User: How does this starting nanobody sit on its target, a phage immunity repressor protein from Enterobacterales?

Nanobody: EVQLLESGGGLVQAGDSLRLSCAASGRIGSIPFMGWFRQAPGKEREFVAAILWSVGLTYYADSVKGRFTISRDNAKNTVYLQMNSLKPEDTAIYYCAALRSSIIELIRRPDAYDYWGQGTQVTVSS

Target: MATTLTPSHPQFVFVFAAVRRADRKPRICMLRTVASDEHAARLSLVRDYVLSFAGRLPVAEVRA

The predicted pose of the binder on its target:
């Protein structure tokens, strides 16, 4: 039987334009992170990145 | 703080199937991705498959897509890699790995993974 993980809240993919704080040469990259809402997504990344929100996608539409 | 233990490797013939298991223990409650990597002698460790714990989405290297299936048993904190239609080029040490980041762009990168198992040998003879 295939087991699918079912979170207690819907999950989405949040897209950010991001600059890594540790980089000596700032480069903008696009990051996709899985979270239940934008606030949670930001909290998971803000320590390491400066973030600008770029969008929200359904989890099923995102390829890695 | 996270321990990963692979099992299920062995010597098989081309066309055979094997299922690898990776039991996770320790502080595992916040790991978004688990993955399988492999390393053949003289080659770099390469991505095989990954699974997103929260929704069960799976990702595969092109070379194994359609033949390998990654899955998870929530009750056992165990990740599986079902390997069908094995080929001699699948011969490698297979490693289970855990990624604490939820960033999708990192799942194919071995240098991004935080925890690694000791590996299990898979040998496919022709």
């Amino acid at each position: 039987m295939a087991t699918t993980l079912t979170p207690s809240h819907p999950q989405f993919v949040f897209v950010f334009a991001a600059v890594r704080r540790a980089d000596r040469k700032p480069r903008i990259c696009m990051l996709r992170t899985v979270a239940s809402d934008e606030h949670a997504a930001r909290l998971s990344l803000v320590r390491d990145y400066v973030l600008s929100f770029a969008g929200r996608l359904p989890v099923a539409e995102v390829r890695a | 703080e996270v321990q990963l233990l692979e099992s299920g490797g062995g010597l098989v013939q081309a066309g055979d199937s094997l299922r690898l298991s990776c039991a996770a223990s320790g502080r595992i409650g916040s790991i978004p991705f688990m993955g399988w990597f492999r390393q053949a002698p003289g080659k770099e460790r390469e991505f095989v498959a990954a699974i997103l714990w929260s929704v069960g989405l799976t990702y595969y290297a092109d070379s194994v897509k359609g033949r390998f299936t990654i899955s998870r048993d929530n009750a056992k904190n165990t990740v599986y890699l079902q390997m069908n239609s094995l080929k001699p080029e699948d011969t490698a040490i297979y490693y289970c790995a855990a990624l604490r980041s939820s960033i999708i762009e990192l799942i194919r990168r071995p240098d991004a993974y935080d925890y690694w198992g000791q590996g299990t040998q898979v040998t496919v003879s022709s």

Reply: It binds through CDR2 and CDR3 in the model. All structures and binding changes here are computed predictions, not measurements. Numbering is sequential along each chain and follows no antibody scheme.

CDR3 runs along a target strand. Binder Ser102 and Ile104 pair their backbones with target Val34 and Arg32, binder Ile103 rests against target Leu31 and Leu45, and binder Glu105 forms a salt bridge with target Arg32. In CDR2, Leu52, Trp53, Val55, Leu57 and Tyr59 cover a patch that includes target Leu5, Val34, Val59 and Arg63. Each variant is compared with the incumbent, the best design so far.

User: Judge the S54T variant: does binding to the target drop?

Reply: No, predicted binding holds steady, and the starting design stays. Ser54 in CDR2 only grazes the target loop around Leu5, Pro7 and Gln11, and threonine does much the same despite its extra methyl group.

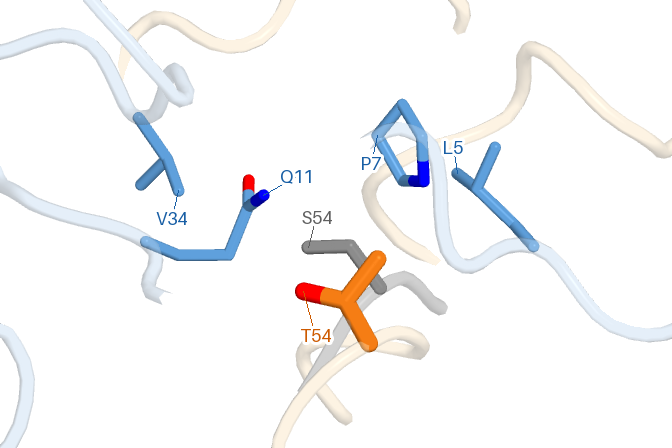
S54T is shown by target Leu5, Pro7, Gln11 and Val34, with the old side chain gray, the new one orange and target residues blue. In every panel, a dashed line is a polar contact in that particular model; the discussion ignores those that don't recur across predictions.

User: Is binding impaired by I103S with A112K?

Reply: Yes, it is predicted to weaken, so neither is kept. In CDR3, Ile103 lies against target Leu31 and Leu45, while Ala112 has no stable contact. The variant cannot be placed reliably, and this pair does not reveal which substitution is responsible.

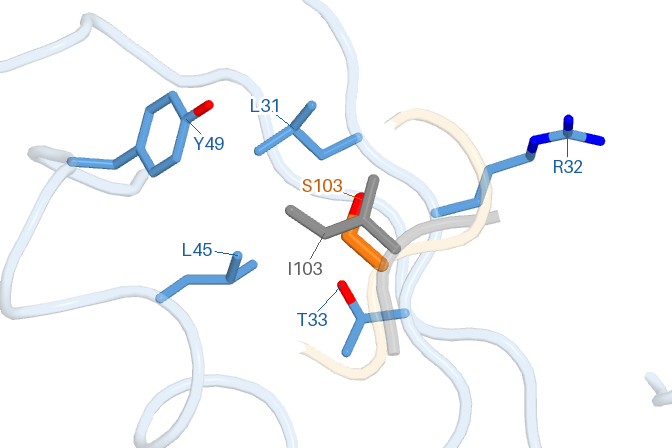
I103S is shown with target Leu31, Thr33 and Leu45.

User: Does G56D tend to improve or spoil binding?

Reply: It seems to do neither in the prediction, and the incumbent stands. Neither glycine nor aspartate at this CDR2 position keeps contact with the target, so the new charge apparently finds no partner.

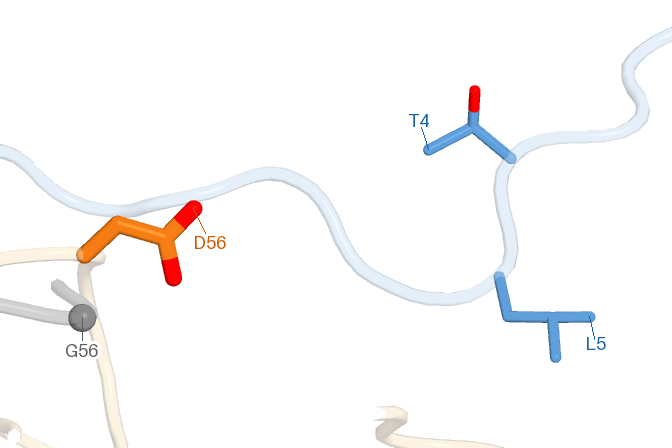
G56D is shown with target Thr4 and Leu5.

User: Judge I104T: does binding drop?

Reply: Yes, predicted binding drops sharply, and isoleucine stays. Binder Ile104 nestles among target Val13, Arg32, Val34, Val62 and Ala64. Threonine is smaller and polar, so it probably suits this largely nonpolar patch poorly, though the variant yields no dependable pose to inspect.

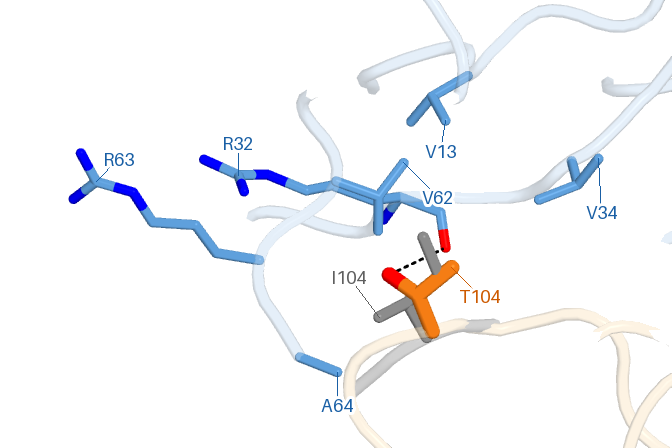
I104T is shown among target Val13, Arg32, Val34, Val62 and Ala64.

User: Is binding impaired by Y59D with E105Y?

Reply: Yes, severely in the prediction, and both are discarded. Binder Tyr59 leans on target Arg63 and Ala64, while binder Glu105 holds target Arg32 by a salt bridge and a hydrogen bond to its backbone. The variant's placement is uncertain. Losing the ring at one site, the charge at the other, or both could explain the result.

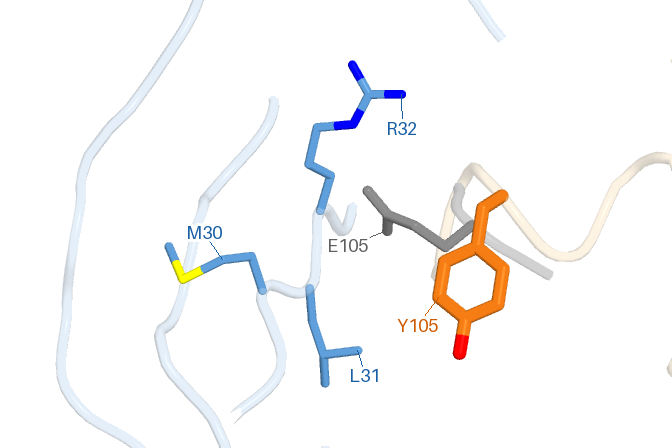
E105Y is shown with target Met30, Leu31 and Arg32.

User: Would S54D improve or spoil binding?

Reply: Neither, as modelled, so it is not adopted. Binder Ser54's faint contacts with the target loop disappear with aspartate, which suggests they contribute little.

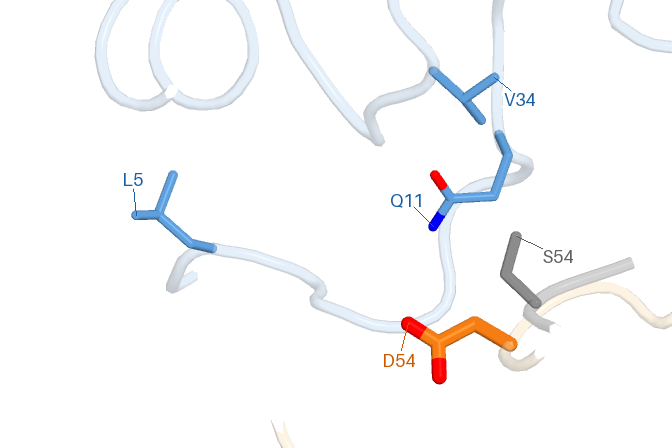
S54D is shown with target Leu5, Gln11 and Val34.

User: Judge the S54Q variant: does binding fall?

Reply: No, computed binding stays level, and the incumbent remains. Glutamine is longer than serine, yet it only brushes target Pro7 and Gln11.

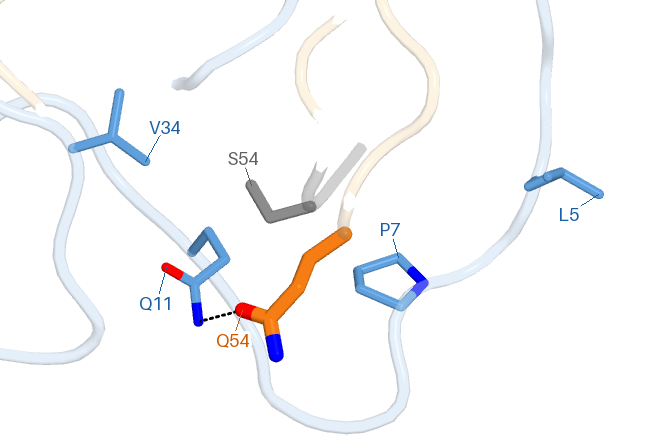
S54Q is shown with target Leu5, Pro7, Gln11 and Val34.

User: Is binding impaired by I31K with P32H?

Reply: Not at all; predicted binding is enhanced, and this variant becomes the incumbent. Neither original CDR1 residue has a lasting target contact. Afterwards binder Lys31 skims target Val34 and Ala35, and binder His32 still has none. Target Val34 also loses its backbone pairing with binder Ser102 and its packing with binder Ile104. These contacts do not explain the gain, and neither substitution can be credited alone.

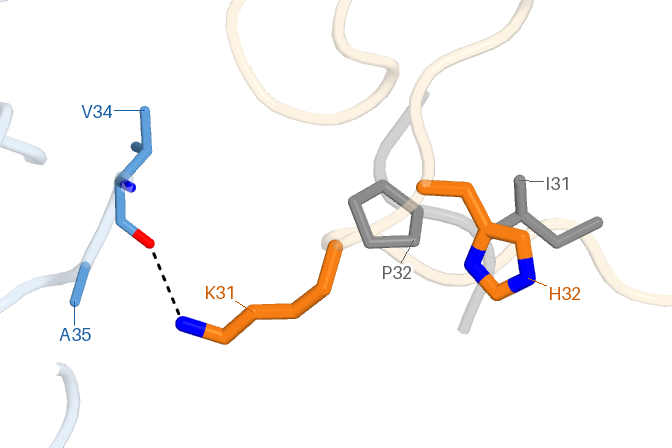
I31K and P32H are shown by target Val34 and Ala35, with the old binder overlaid on the new pose.

User: Does S102W tend to help or harm binding?

Reply: It is predicted to harm it greatly, so serine stays. In the incumbent, binder Ser102 hydrogen-bonds to target Thr33 and the backbone of target Val34. Tryptophan gives no trustworthy pose. It lacks the hydroxyl and is probably too bulky to lie so close to the strand.

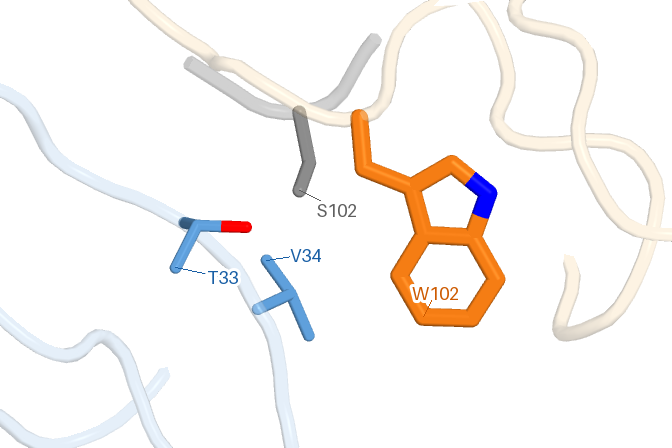
S102W is shown with target Thr33 and Val34.

User: Judge I103H with E105N: does binding drop?

Reply: Yes, modelled binding drops steeply, and the pair is rejected. Histidine replaces the binder side chain touching target Leu31 and Leu45, and asparagine removes the charge paired with target Arg32. With no reliable placement for the variant, either could be at fault.

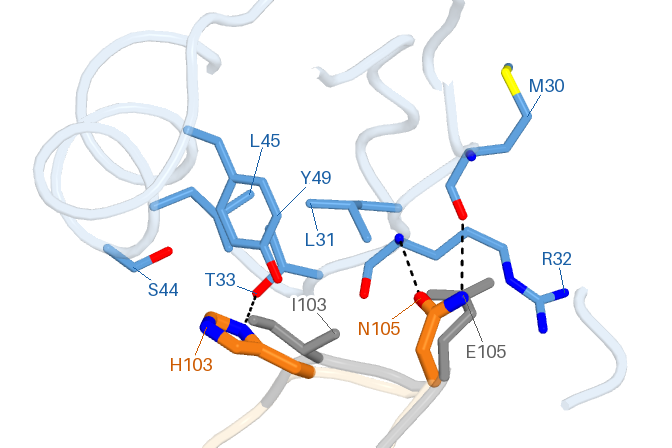
I103H and E105N are shown with target Leu31, Arg32, Thr33 and Leu45.

User: Is binding impaired by I103H alone?

Reply: Yes, the predicted loss is large even with binder Glu105 intact, and the incumbent stands. Again no convincing pose emerges. Histidine's rigid, polar ring may not fit where isoleucine meets target Leu31 and Leu45.

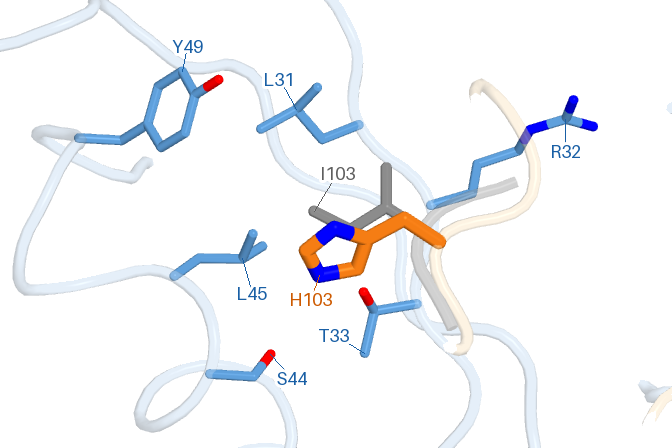
I103H is shown with target Leu31, Ser44, Leu45 and Tyr49.

User: Does V55A with I103L improve or spoil binding?

Reply: It tends to spoil predicted binding, so neither carries forward. Binder Val55 presses against target Gln11, which alanine hardly reaches. Binder Leu103 still meets target Leu31 and Leu45, and binder Arg108 gains contact with target Ala64. The cost could come from the shortened CDR2 side chain or from leucine's different branching.

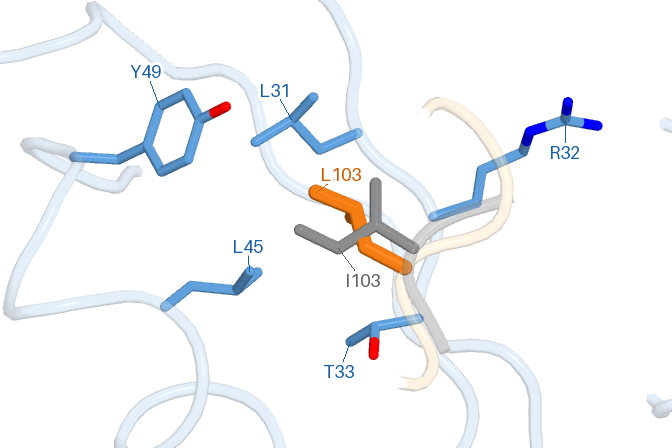
I103L is shown with target Leu31, Thr33 and Leu45.

User: Judge the G56Y variant: does binding drop?

Reply: No, predicted binding climbs, and G56Y joins I31K and P32H in the incumbent. Binder Gly56 has no persistent contact, whereas Tyr56 hydrogen-bonds through its backbone to target Arg63. Binder Ile104 also gains packing against target Val62. Since the new bond does not use the ring, the benefit may come from how the loop settles once flexible glycine is replaced, although aspartate brings no such gain in the starting design.

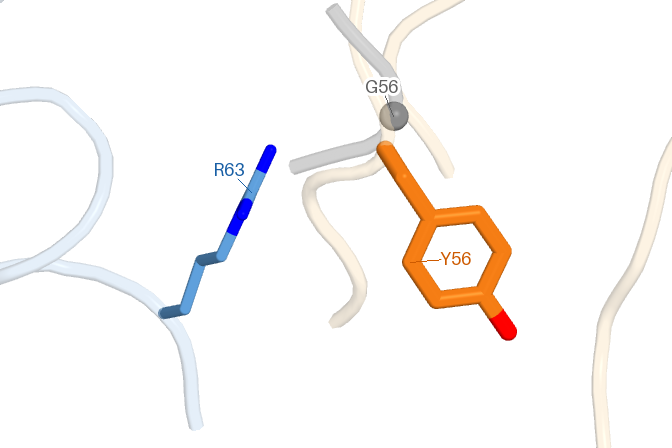
G56Y is shown with target Arg63.

User: Is binding impaired by K31Y with E105D?

Reply: Yes, it is impaired in the model, and both are set aside. Binder Lys31 now lightly touches target Ala40 and Ser44, while tyrosine makes no stable contact. Binder Asp105 keeps the salt bridge and hydrogen bond with target Arg32, but the shorter side chain loses target Leu31. The pose shifts too, with binder Ile104 trading packing on target Arg32 for Val13 and Val34. Keeping the charge does not protect this pair, though the two effects cannot be separated.

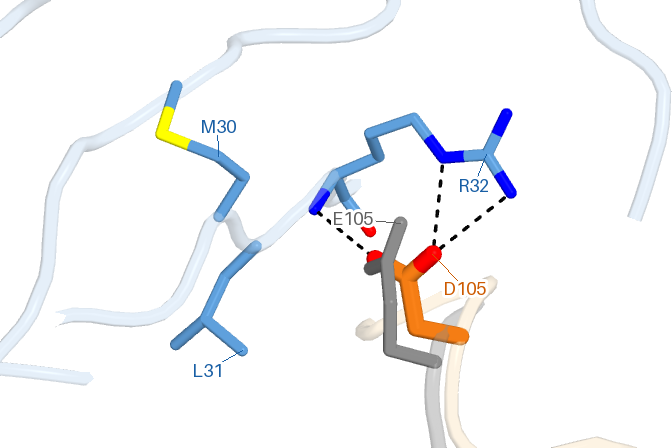
E105D is shown with target Met30, Leu31 and Arg32.

User: Does I103S by itself tend to improve or spoil binding?

Reply: It tends to improve predicted binding, and it enters the incumbent. Binder Ser103 gives up isoleucine's packing against target Leu31 and Leu45 and hydrogen-bonds to target Thr33, which loses a bond to binder Ser102. The nanobody shifts, so that its Val55 reaches target Val34 and bonds through its backbone to target Arg63. Binder Arg100 also nears the similarly charged target Arg47.

A small polar residue plausibly allows this new seating. The earlier variant containing I103S also carries A112K and lacks the substitutions adopted since, and either difference could explain the contrast.

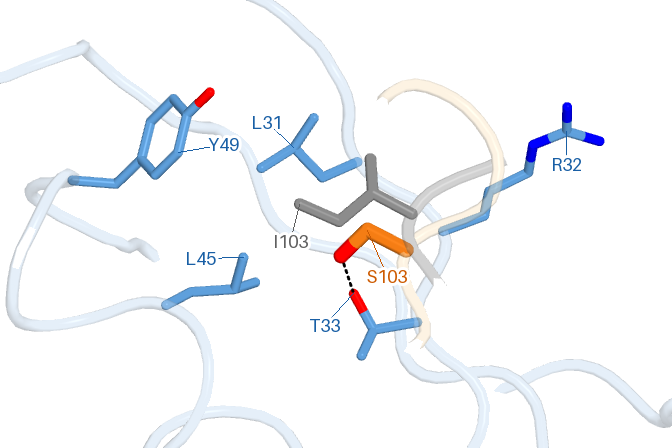
I103S is shown with target Leu31, Thr33, Leu45 and Tyr49.

User: Judge S101A: does binding decline?

Reply: No, it is expected to hold steady, and the incumbent is unchanged. Binder Ser101 sits against Ser44 on a target helix. Alanine keeps that contact and adds target Leu45, while binder Leu106 reaches target Leu31. The hydroxyl seems dispensable, and the added packing brings no clear benefit.

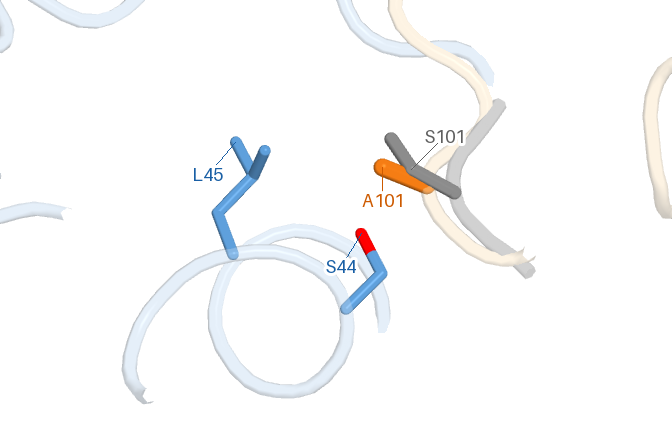
S101A is shown with target Ser44 and Leu45.

User: Is binding impaired by S54Y?

Reply: No, predicted binding is preserved, but without a gain serine stays. Binder Ser54 only skims target Leu5 and Pro7, whereas tyrosine lies against target Pro7 and Gln11 and hydrogen-bonds to target Ser8. Extra contact with this loop apparently adds little.

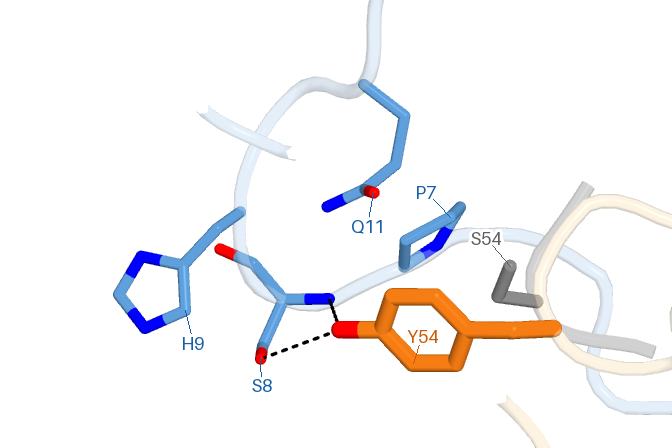
S54Y is shown with target Pro7, Ser8, His9 and Gln11.

User: Would T58Y improve or spoil binding?

Reply: It seems to do neither in the model and is not kept. Threonine and tyrosine at this CDR2 position both just graze target Ala64, so the larger ring seems to go unused.

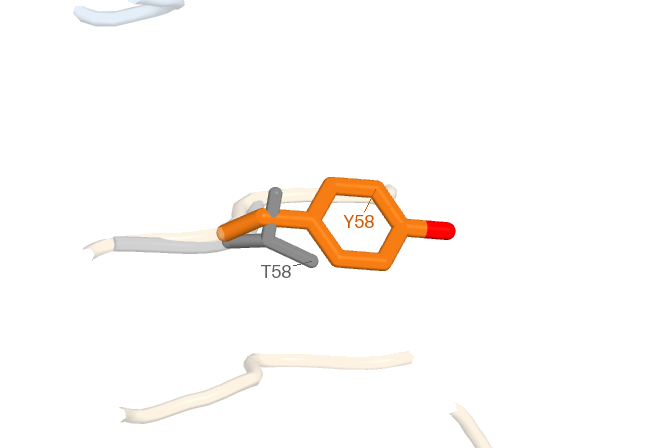
T58Y is shown with no target residue near enough to draw.

User: Judge W53F with Y56N: does binding drop?

Reply: No, computed binding is about the same, and the incumbent stays. Binder Phe53 loses tryptophan's contact with target Leu5, while binder Asn56 keeps the backbone hydrogen bond to target Arg63. This fits a backbone role for position 56, although the two substitutions could offset each other.

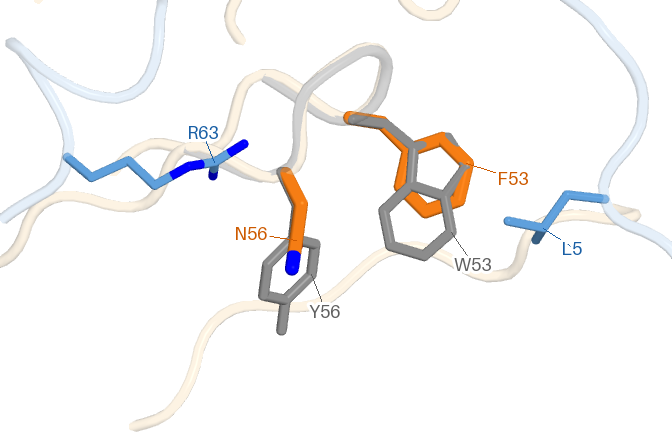
Y56N and W53F are shown with target Leu5 and Arg63.

User: Which design comes out best, and what does this target want from a binder?

Reply: The best carries I31K, P32H, G56Y and I103S. It is predicted to bind far better than the start, with a confidently modelled interface.

Its sequence: EVQLLESGGGLVQAGDSLRLSCAASGRIGSKHFMGWFRQAPGKEREFVAAILWSVYLTYYADSVKGRFTISRDNAKNTVYLQMNSLKPEDTAIYYCAALRSSSIELIRRPDAYDYWGQGTQVTVSS

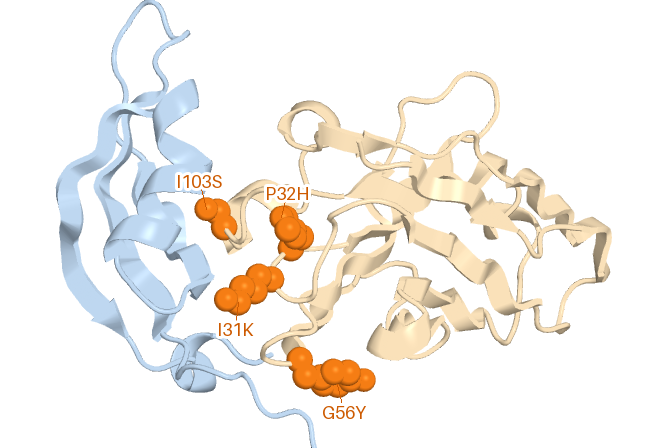
The final complex is shown with the target pale blue, the binder pale orange and side chains that differ from the start as orange spheres.

The predictions favor a CDR3 fitted closely to the target strand from Leu31 to Val34. On the binder, that means a small hydrogen-bonding serine at 102, a hydrophobic isoleucine at 104, and glutamate at 105 to pair with target Arg32 while reaching target Leu31. Binder position 103 favors serine bonded to target Thr33, at least alongside the other retained substitutions.

In CDR2, nonpolar Leu52, Val55 and Leu57 cover target Val34, Val59 and Val62. The binder backbone at 56 bonds to target Arg63 with either tyrosine or asparagine there. In CDR1, Lys31 and His32 are favored as a pair, for reasons the contacts leave open. Binder positions 54, 58 and 101 tolerate the substitutions tried without benefiting.

The predictions argue against tryptophan at binder position 102, histidine at 103 and threonine at 104. Replacing binder Glu105 also looks risky, although every such variant carries a second substitution. They favor a close fit along the target strand over extra contacts at the edge of the interface.